The target is an RNA polymerase sigma-70 region 4 domain-containing protein from an Oscillospiraceae bacterium.

Target sequence: MDKQEQKKQYLSAYLLQEAKIERLKRMIDKNPANEKLYKEYIEKSQKIRTEIEEKISAVDDELLSELLFQKYVFGHTLEQVGYIINYSKRQTERLHRKALEKLIL

Starting nanobody, numbered sequentially along the chain: QVQLAESGGGLVQPGGSLRLSCSASGGTDDIFRMGWYRQAPGKQRELVASIILLSKDYTNYADSVKGRFTISRDNVEKRVYLEMNNLKPEDTAVYYCNARTRRGYYWGQGTQVTVSS

Predicted starting complex, target first:
Amino acid sequence: MDKQEQKKQYLSAYLLQEAKIERLKRMIDKNPANEKLYKEYIEKSQKIRTEIEEKISAVDDELLSELLFQKYVFGHTLEQVGYIINYSKRQTERLHRKALEKLIL
Amino acid sequence: QVQLAESGGGLVQPGGSLRLSCSASGGTDDIFRMGWYRQAPGKQRELVASIILLSKDYTNYADSVKGRFTISRDNVEKRVYLEMNNLKPEDTAVYYCNARTRRGYYWGQGTQVTVSS
Repeated sequence: MDKQEQKKQYLSAYLLQEAKIERLKRMIDKNPANEKLYKEYIEKSQKIRTEIEEKISAVDDELLSELLFQKYVFGHTLEQVGYIINYSKRQTERLHRKALEKLIL
Repeated sequence: QVQLAESGGGLVQPGGSLRLSCSASGGTDDIFRMGWYRQAPGKQRELVASIILLSKDYTNYADSVKGRFTISRDNVEKRVYLEMNNLKPEDTAVYYCNARTRRGYYWGQGTQVTVSS
């Protein structure tokens, strides 16, 4: 797997962890007896989200960091990100590749 | 819609201190980053300091202000502060507050900071 694909896979975990946290919260409501176990899983998922946020915030370019938050934390397509940051689709794709290059795992 | 209001600018002697404040109002719930930018006459607007508001606070500073300026926020309201210490003539600029949301960018009107004898 090349470095760009590894970084995309890493960043894509953010929304998966959000969905997992929401499911675990509902499982606590349904089965209070397992609350401690489910809270341990929630804490682990929250740590993964925080790590991803830290990595994106460390990108040494404000626009590139913004692009990564919009795509991977807020779940926008690159086309939608382009509208948000005022760049064409092609320019946004180029910026996305640059952002992944600057991301340090 | 997000509206930003800056305050705290003024005239100060070299070595002095100022505290800028920026209040956000309107649709503030999805603000994830607030920051300060500055623009001196004839120069491009540049980032001074920013704070990202997600799982926790993540701060960033321009190299030229590290150790002298501190960005912080109110724990309850969408308000950010810029504490500026050991001010220098080259810090003279209009300082703009910026907020970033899922939908776009919002700017304040700016507040003048002048560092002069």

All structures here are computed, so every effect on binding is a prediction rather than a measurement.

The first variant has glycine in place of Ile52 in CDR2 and leucine in place of Arg100 in CDR3. Ile52 rests on target Phe69, and Arg100 forms salt bridges with target Glu62 and Glu66. Calculations indicate that the pair strongly disfavors complex formation, so the starting design remains the reference. No reliable pose emerges; lost packing, lost charge pairing or both could be responsible.

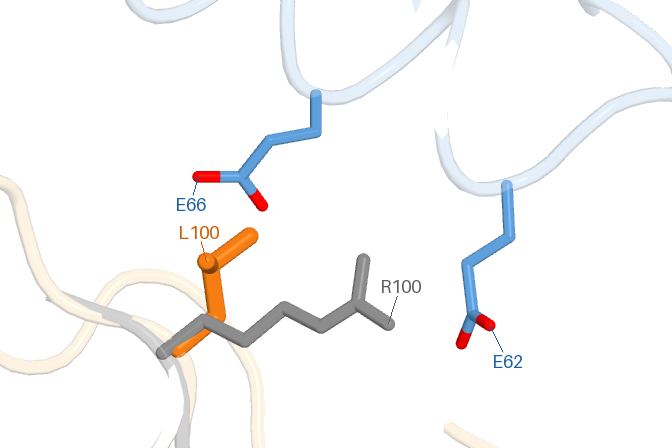
Leucine (orange) in place of Arg100 (gray), overlaid on the earlier pose, with target Glu62 and Glu66 (blue). In every panel, a dashed line is a polar contact in that particular model; the discussion ignores those that don't recur across predictions.

Next is tyrosine in place of Arg103, a CDR3 residue that grazes target Ile84. This variant is predicted to engage the target more strongly than the reference does, and it becomes the new reference. Tyr103 also only brushes Ile84, so the contacts do not explain the gain.

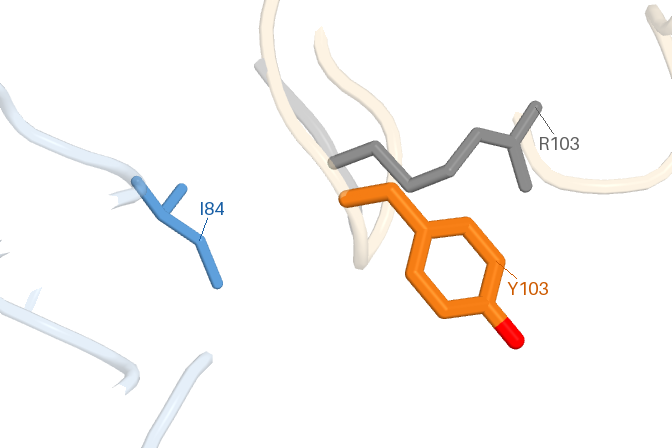
Tyrosine in place of Arg103, with target Ile84.

In CDR2, tryptophan goes in place of Leu54, which lies against target Glu53 and Phe69. With this replacement, the binder may well bind far less avidly, by prediction, and leucine stays. Trp54 hydrogen-bonds to target Tyr14 and Glu53 and meets Val73 and Phe74, but leaves Phe69. The bulky ring probably fits this site poorly despite its added bonds.

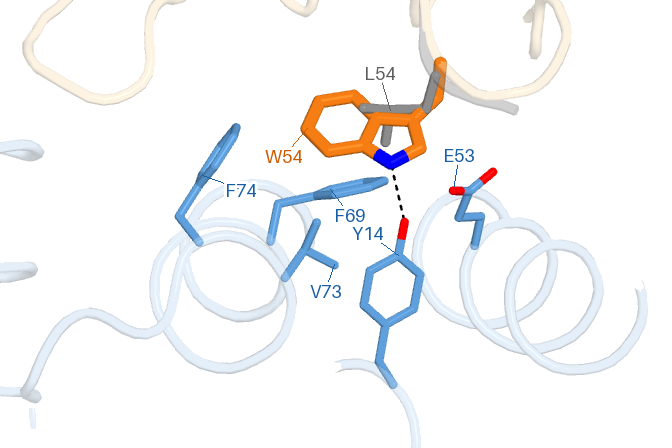
Tryptophan in place of Leu54, with target Tyr14, Glu53, Phe69, Val73 and Phe74.

The next variant combines tyrosine in place of Arg33 in CDR1 with isoleucine in place of Arg100. In the reference, these arginines pair with target Glu62 and Glu66, respectively. Predicted affinity: much worsened, and neither replacement is kept. The model finds no dependable pose, plausibly because two positive charges facing an acidic patch are gone.

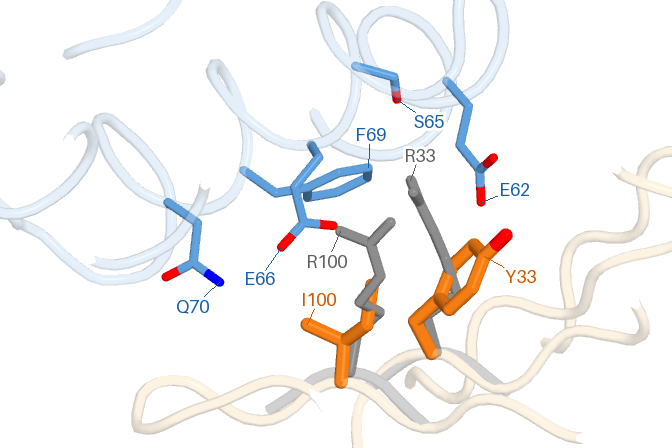
Tyrosine and isoleucine in place of Arg33 and Arg100, overlaid on the earlier pose, with target Glu62 and Glu66.

Asparagine goes in place of Tyr58, a CDR2 residue that hydrogen-bonds to target Glu53 and covers Glu53, Glu54 and Ser57. Calculations indicate that this disfavors complex formation, and the reference stands. Asn58 only skims Glu54 and Ser57, suggesting that a small polar side chain covers this helix too thinly.

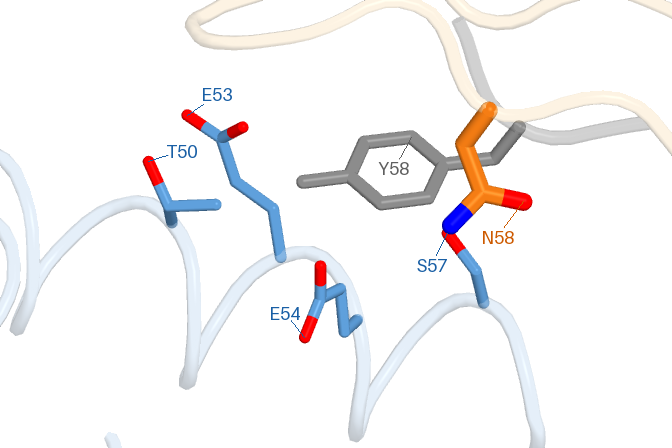
Asparagine in place of Tyr58, with target Glu53, Glu54 and Ser57.

In CDR3, lysine goes in place of Arg102, which leans on target Phe74 and makes a backbone hydrogen bond to target His76. The variant is predicted to engage the target about as strongly as the reference, which is retained. Lys102 preserves both contacts, although binder Ser55 loses its hydrogen bond to target Thr50. One long, positive side chain apparently substitutes for another.

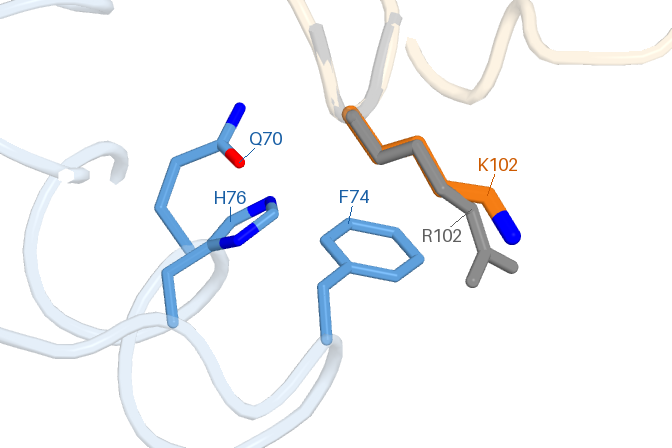
Lysine in place of Arg102, with target Phe74 and His76.

Serine in place of Arg33 changes a binder residue that forms a salt bridge with target Glu62. With serine, the binder is expected to bind far less avidly, so arginine stays. No convincing pose is found. This single replacement points to Arg33 being important in its own right, probably for its charge and reach.

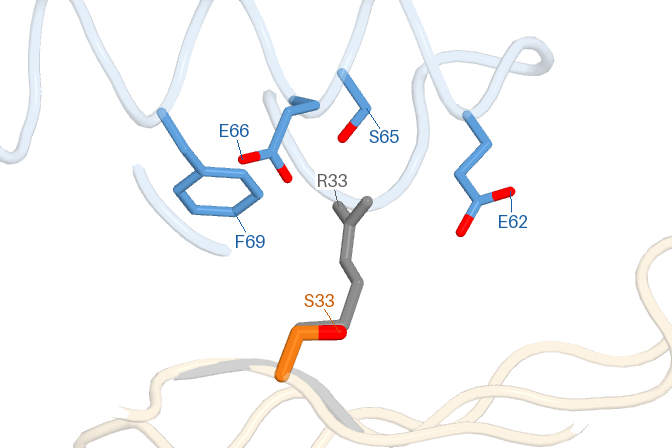
Serine in place of Arg33, overlaid on the earlier pose, with target Glu62, Ser65 and Glu66.

Logged next are lysine in place of Tyr58 and phenylalanine in place of Tyr105 in CDR3. Tyr58 bonds to target Glu53 and lies along its helix, while Tyr105 touches target Ile85. Computed affinity: worsened, and both are dropped. Lys58 scarcely reaches target Ser57, Phe105 sits against target Glu66, and binder Ser55 loses its bond to target Thr50. Lost packing at position 58 is a plausible cause, though the replacements are not separated.

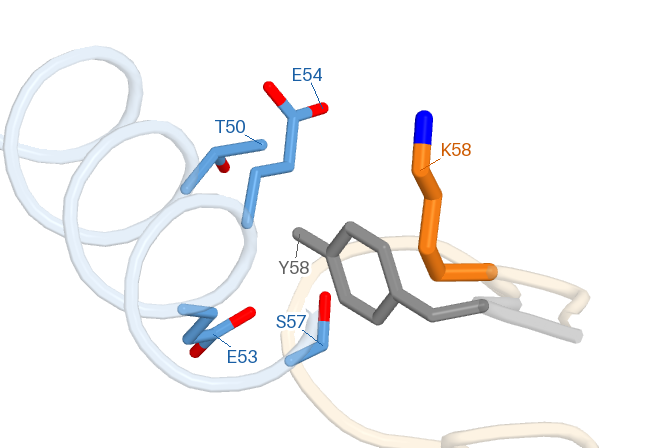
Lysine in place of Tyr58, with target Glu53, Glu54 and Ser57.

Arginine in place of Phe32 in CDR1 comes with methionine in place of Tyr103. Phe32 nestles against target Glu66, Phe69 and Phe74, while Tyr103 brushes target Ile84. Calculations indicate that the pair strongly disfavors complex formation, and the reference holds. The binder adopts a different pose, with Met103 making no lasting contact. Arg32 pairs with target Glu18 and touches Phe74, but lies near the target's like-charged Arg49. A charge may be ill suited to the aromatic patch that Phe32 occupies.

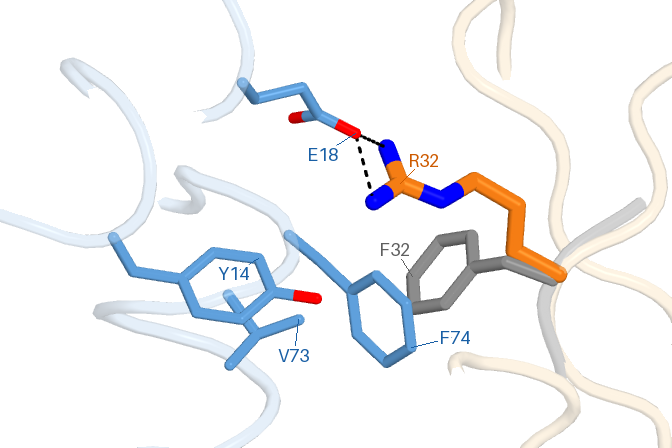
Arginine in place of Phe32, with the old binder overlaid on the new pose and target Glu18 and Phe74 shown.

Another variant has leucine in place of Phe32 and phenylalanine in place of Tyr105. Phe32 contacts target Glu66, Phe69 and Phe74, and Tyr105 contacts target Ile85. The variant is predicted to engage the target far less strongly than the reference does and is set aside. Without a trustworthy pose, contacts cannot show which replacement matters.

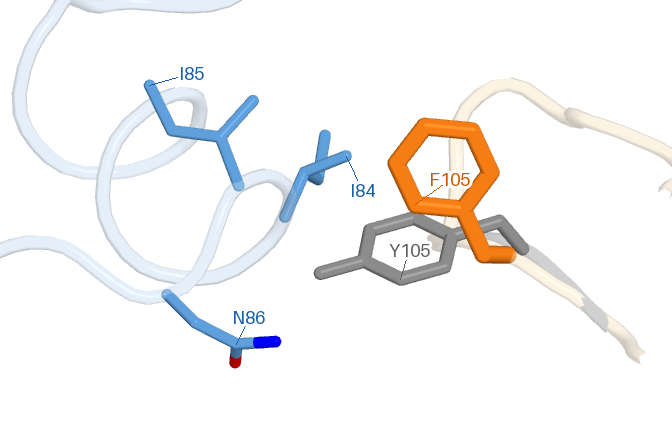
Phenylalanine in place of Tyr105, overlaid on the earlier pose, with target Ile84, Ile85 and Asn86.

Serine goes in place of Arg102, the binder's contact with target Phe74 and His76. With serine, the model suggests, the binder may well bind less avidly, so Arg102 stays. Both contacts persist, and the bond from binder Ser55 to target Thr50 is lost, just as with the neutral lysine. The contacts thus leave the decline unexplained; length or charge may matter.

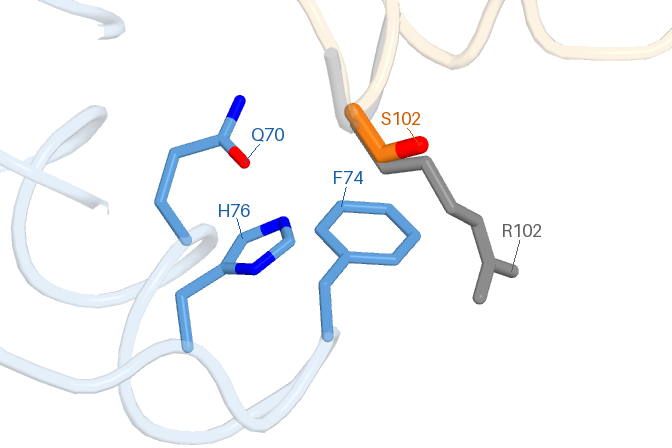
Serine in place of Arg102, with target Phe74 and His76.

Leucine in place of Phe32 is now logged alone, changing the binder residue that meets target Glu66, Phe69 and Phe74. Predicted affinity: worsened, with the reference unchanged. Leu32 retains only Phe74, and the pose shifts. Binder Tyr58, Asn60 and Tyr61 gain contacts with target Phe69, Glu66 and Glu62, respectively, while binder Tyr37 loses Glu62 and Arg100 loses its bridge to Glu66. An aromatic ring here seems to help set the binder's orientation.

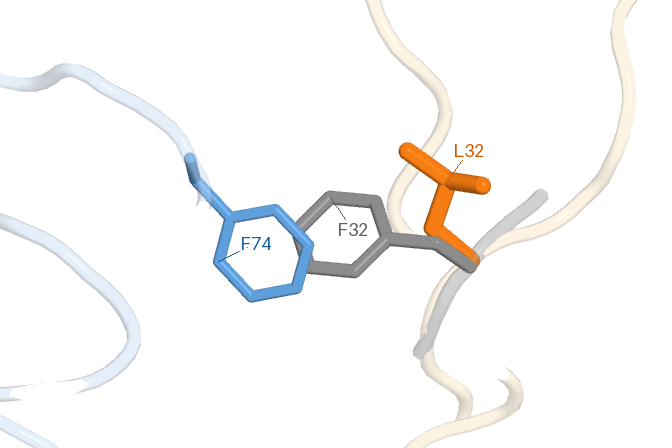
Leucine in place of Phe32, with the old binder overlaid on the new pose and target Phe74 shown.

Glycine goes in place of the binder's Arg102, which touches target Phe74 and bonds to His76. Calculations indicate that this disfavors complex formation, and it is not kept. The backbone bond survives, but the Phe74 contact disappears, as do those of binder Phe32 with target Glu66 and binder Ser55 with target Thr50. Reduced packing and a looser loop may both contribute.

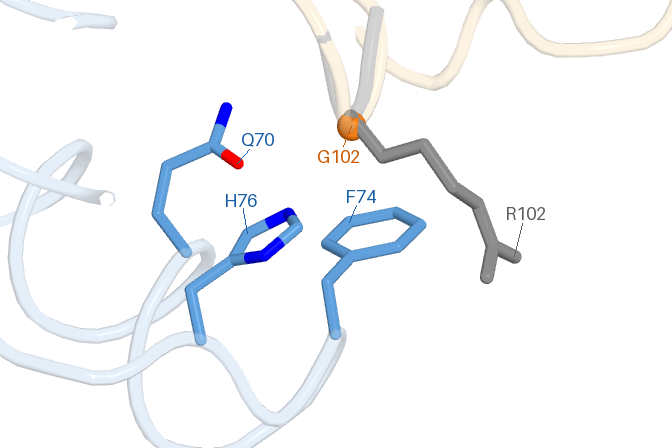
Glycine in place of Arg102, with target Phe74 and His76.

Tyrosine in place of Phe32 is paired with threonine in place of Ser55 in CDR2. Phe32 lies against target Glu66, Phe69 and Phe74, and Ser55 hydrogen-bonds to target Thr50 and Glu53. The variant is predicted to engage the target more strongly and becomes the reference. Tyr32 keeps both aromatic partners and hydrogen-bonds to Glu66, while Thr55 keeps serine's bonds and adds packing against target Arg49 and Glu53. Either addition could account for the gain.

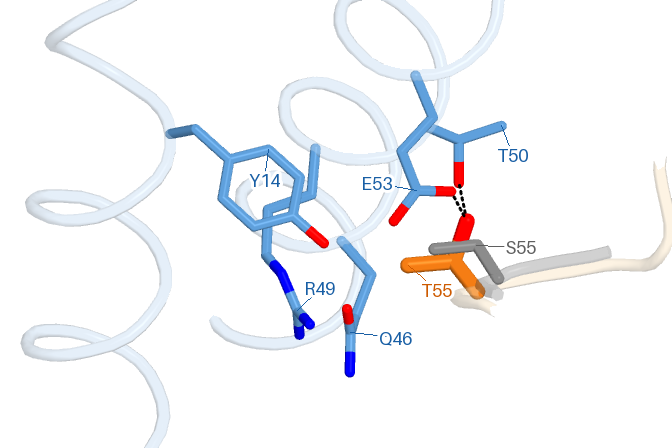
Threonine in place of Ser55, with target Arg49, Thr50 and Glu53.

Next comes tyrosine in place of Arg100, which bridges to target Glu62 and Glu66. With tyrosine, the binder is expected to bind far less avidly, and arginine stays. Tyr100 hydrogen-bonds to Glu62 and rests on Glu66, but neutral contacts apparently cannot make up for the salt bridges.

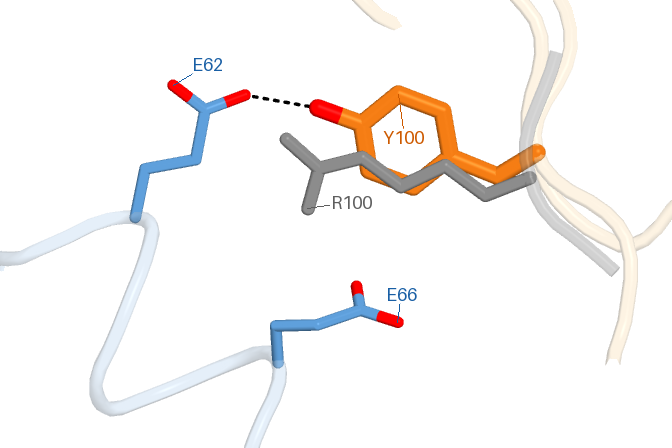
Tyrosine in place of Arg100, with target Glu62 and Glu66.

Isoleucine is logged in place of the binder's Tyr58, which hydrogen-bonds to target Glu53 and the Thr50 backbone and lies over Glu53 and Glu54. Computed affinity: improved, making this the reference. Ile58 keeps the packing without either hydrogen bond. Taken with asparagine and lysine, this suggests that the position needs nonpolar bulk against the glutamates' carbon chains.

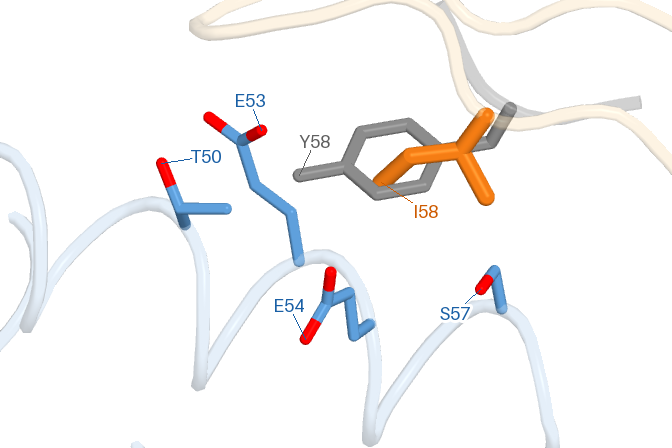
Isoleucine in place of Tyr58, with target Thr50, Glu53 and Glu54.

Histidine in place of Thr55 comes with phenylalanine in place of Tyr105. Thr55 touches target Arg49 and bonds to Thr50 and Glu53, while Tyr105 now rests on target Glu66. Calculations indicate that the pair is roughly neutral toward complex formation, and the reference stays. His55 bonds to Arg49 and Glu53 but leaves Thr50, and Phe105 meets target Glu66, Ile84 and Ile85. Both may be tolerated, or their effects may cancel.

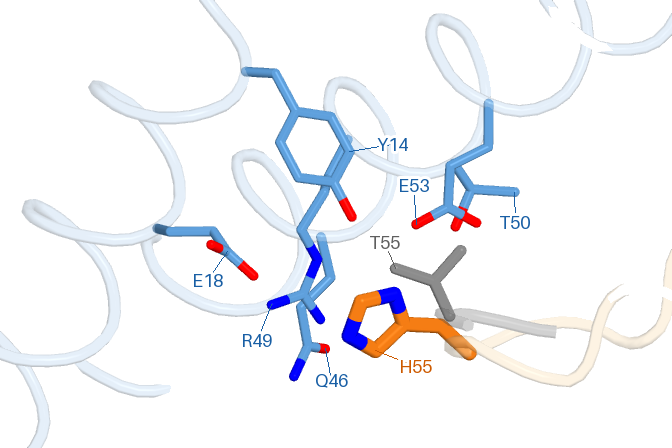
Histidine in place of Thr55, with target Arg49, Thr50 and Glu53.

Glutamate in place of Arg33 and methionine in place of Tyr105 change the binder residues that pair with target Glu62 and rest on Glu66, respectively. The variant is predicted to engage the target far less strongly than the reference and is dropped. No credible pose results. Repulsion between Glu33 and the target's acidic patch is a likely factor, though methionine's share is unknown.

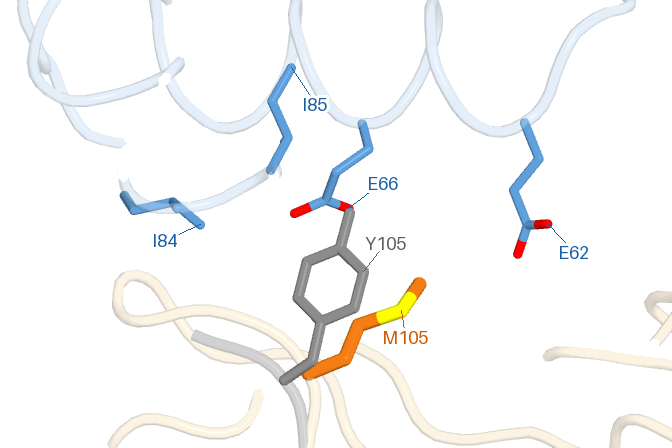
Methionine in place of Tyr105, overlaid on the earlier pose, with target Glu66, Ile84 and Ile85.

Histidine goes in place of Leu54, which sits against target Glu53, Phe69 and Phe74. With histidine, modeling suggests, the binder may well bind far less avidly, so leucine stays. His54 keeps those neighbors and adds hydrogen bonds to target Tyr14 and Glu53, while binder Leu47 loses touch with target Glu62. As with tryptophan, a rigid ring with a polar nitrogen seems to suit this site less well than leucine.

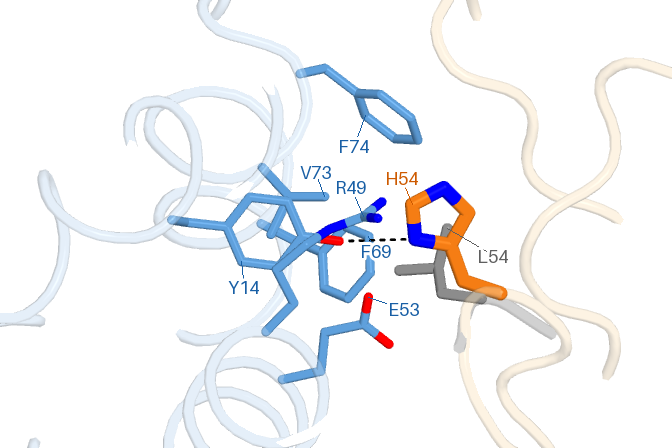
Histidine in place of Leu54, with target Tyr14, Glu53, Phe69 and Phe74.

The best design carries the replacements Tyr32, Thr55, Ile58 and Tyr103. It is predicted to bind far better than the starting nanobody, and its interface is modeled with confidence.

Final sequence: QVQLAESGGGLVQPGGSLRLSCSASGGTDDIYRMGWYRQAPGKQRELVASIILLTKDITNYADSVKGRFTISRDNVEKRVYLEMNNLKPEDTAVYYCNARTRYGYYWGQGTQVTVSS

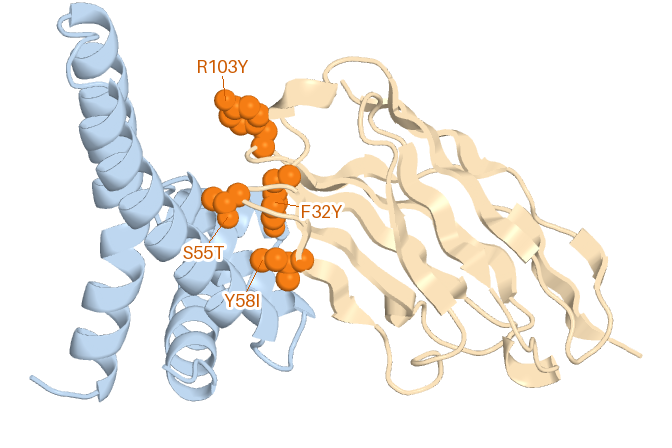
The final complex, with the target pale blue, the binder pale orange and side chains that differ from the start as orange spheres.

Against this target, the predictions favor arginines at binder positions 33 and 100, facing the acidic patch of target Glu62 and Glu66. Framework Tyr37 and Leu47 also meet Glu62, though neither is varied. Over target Phe69 and Phe74, the favored binder residues are an aromatic ring at 32 and leucine at 54, with Ile52 alongside and a long, positive side chain at 102. Along the target helix bearing Thr50, Glu53 and Glu54, the predictions favor nonpolar packing from binder Ile58. Threonine at 55 is favored together with tyrosine at 32, and tyrosine at 103 helps for no evident structural reason.

The predictions argue against removing or reversing the charges at binder positions 33 and 100, giving up the ring at 32, shortening 102 to serine or glycine, or putting a small polar residue at 58. They also disfavor tryptophan and histidine at 54. Extra hydrogen bonds alone are a poor guide: both of those rings add them and lower predicted affinity, while Ile58 gives them up and raises it.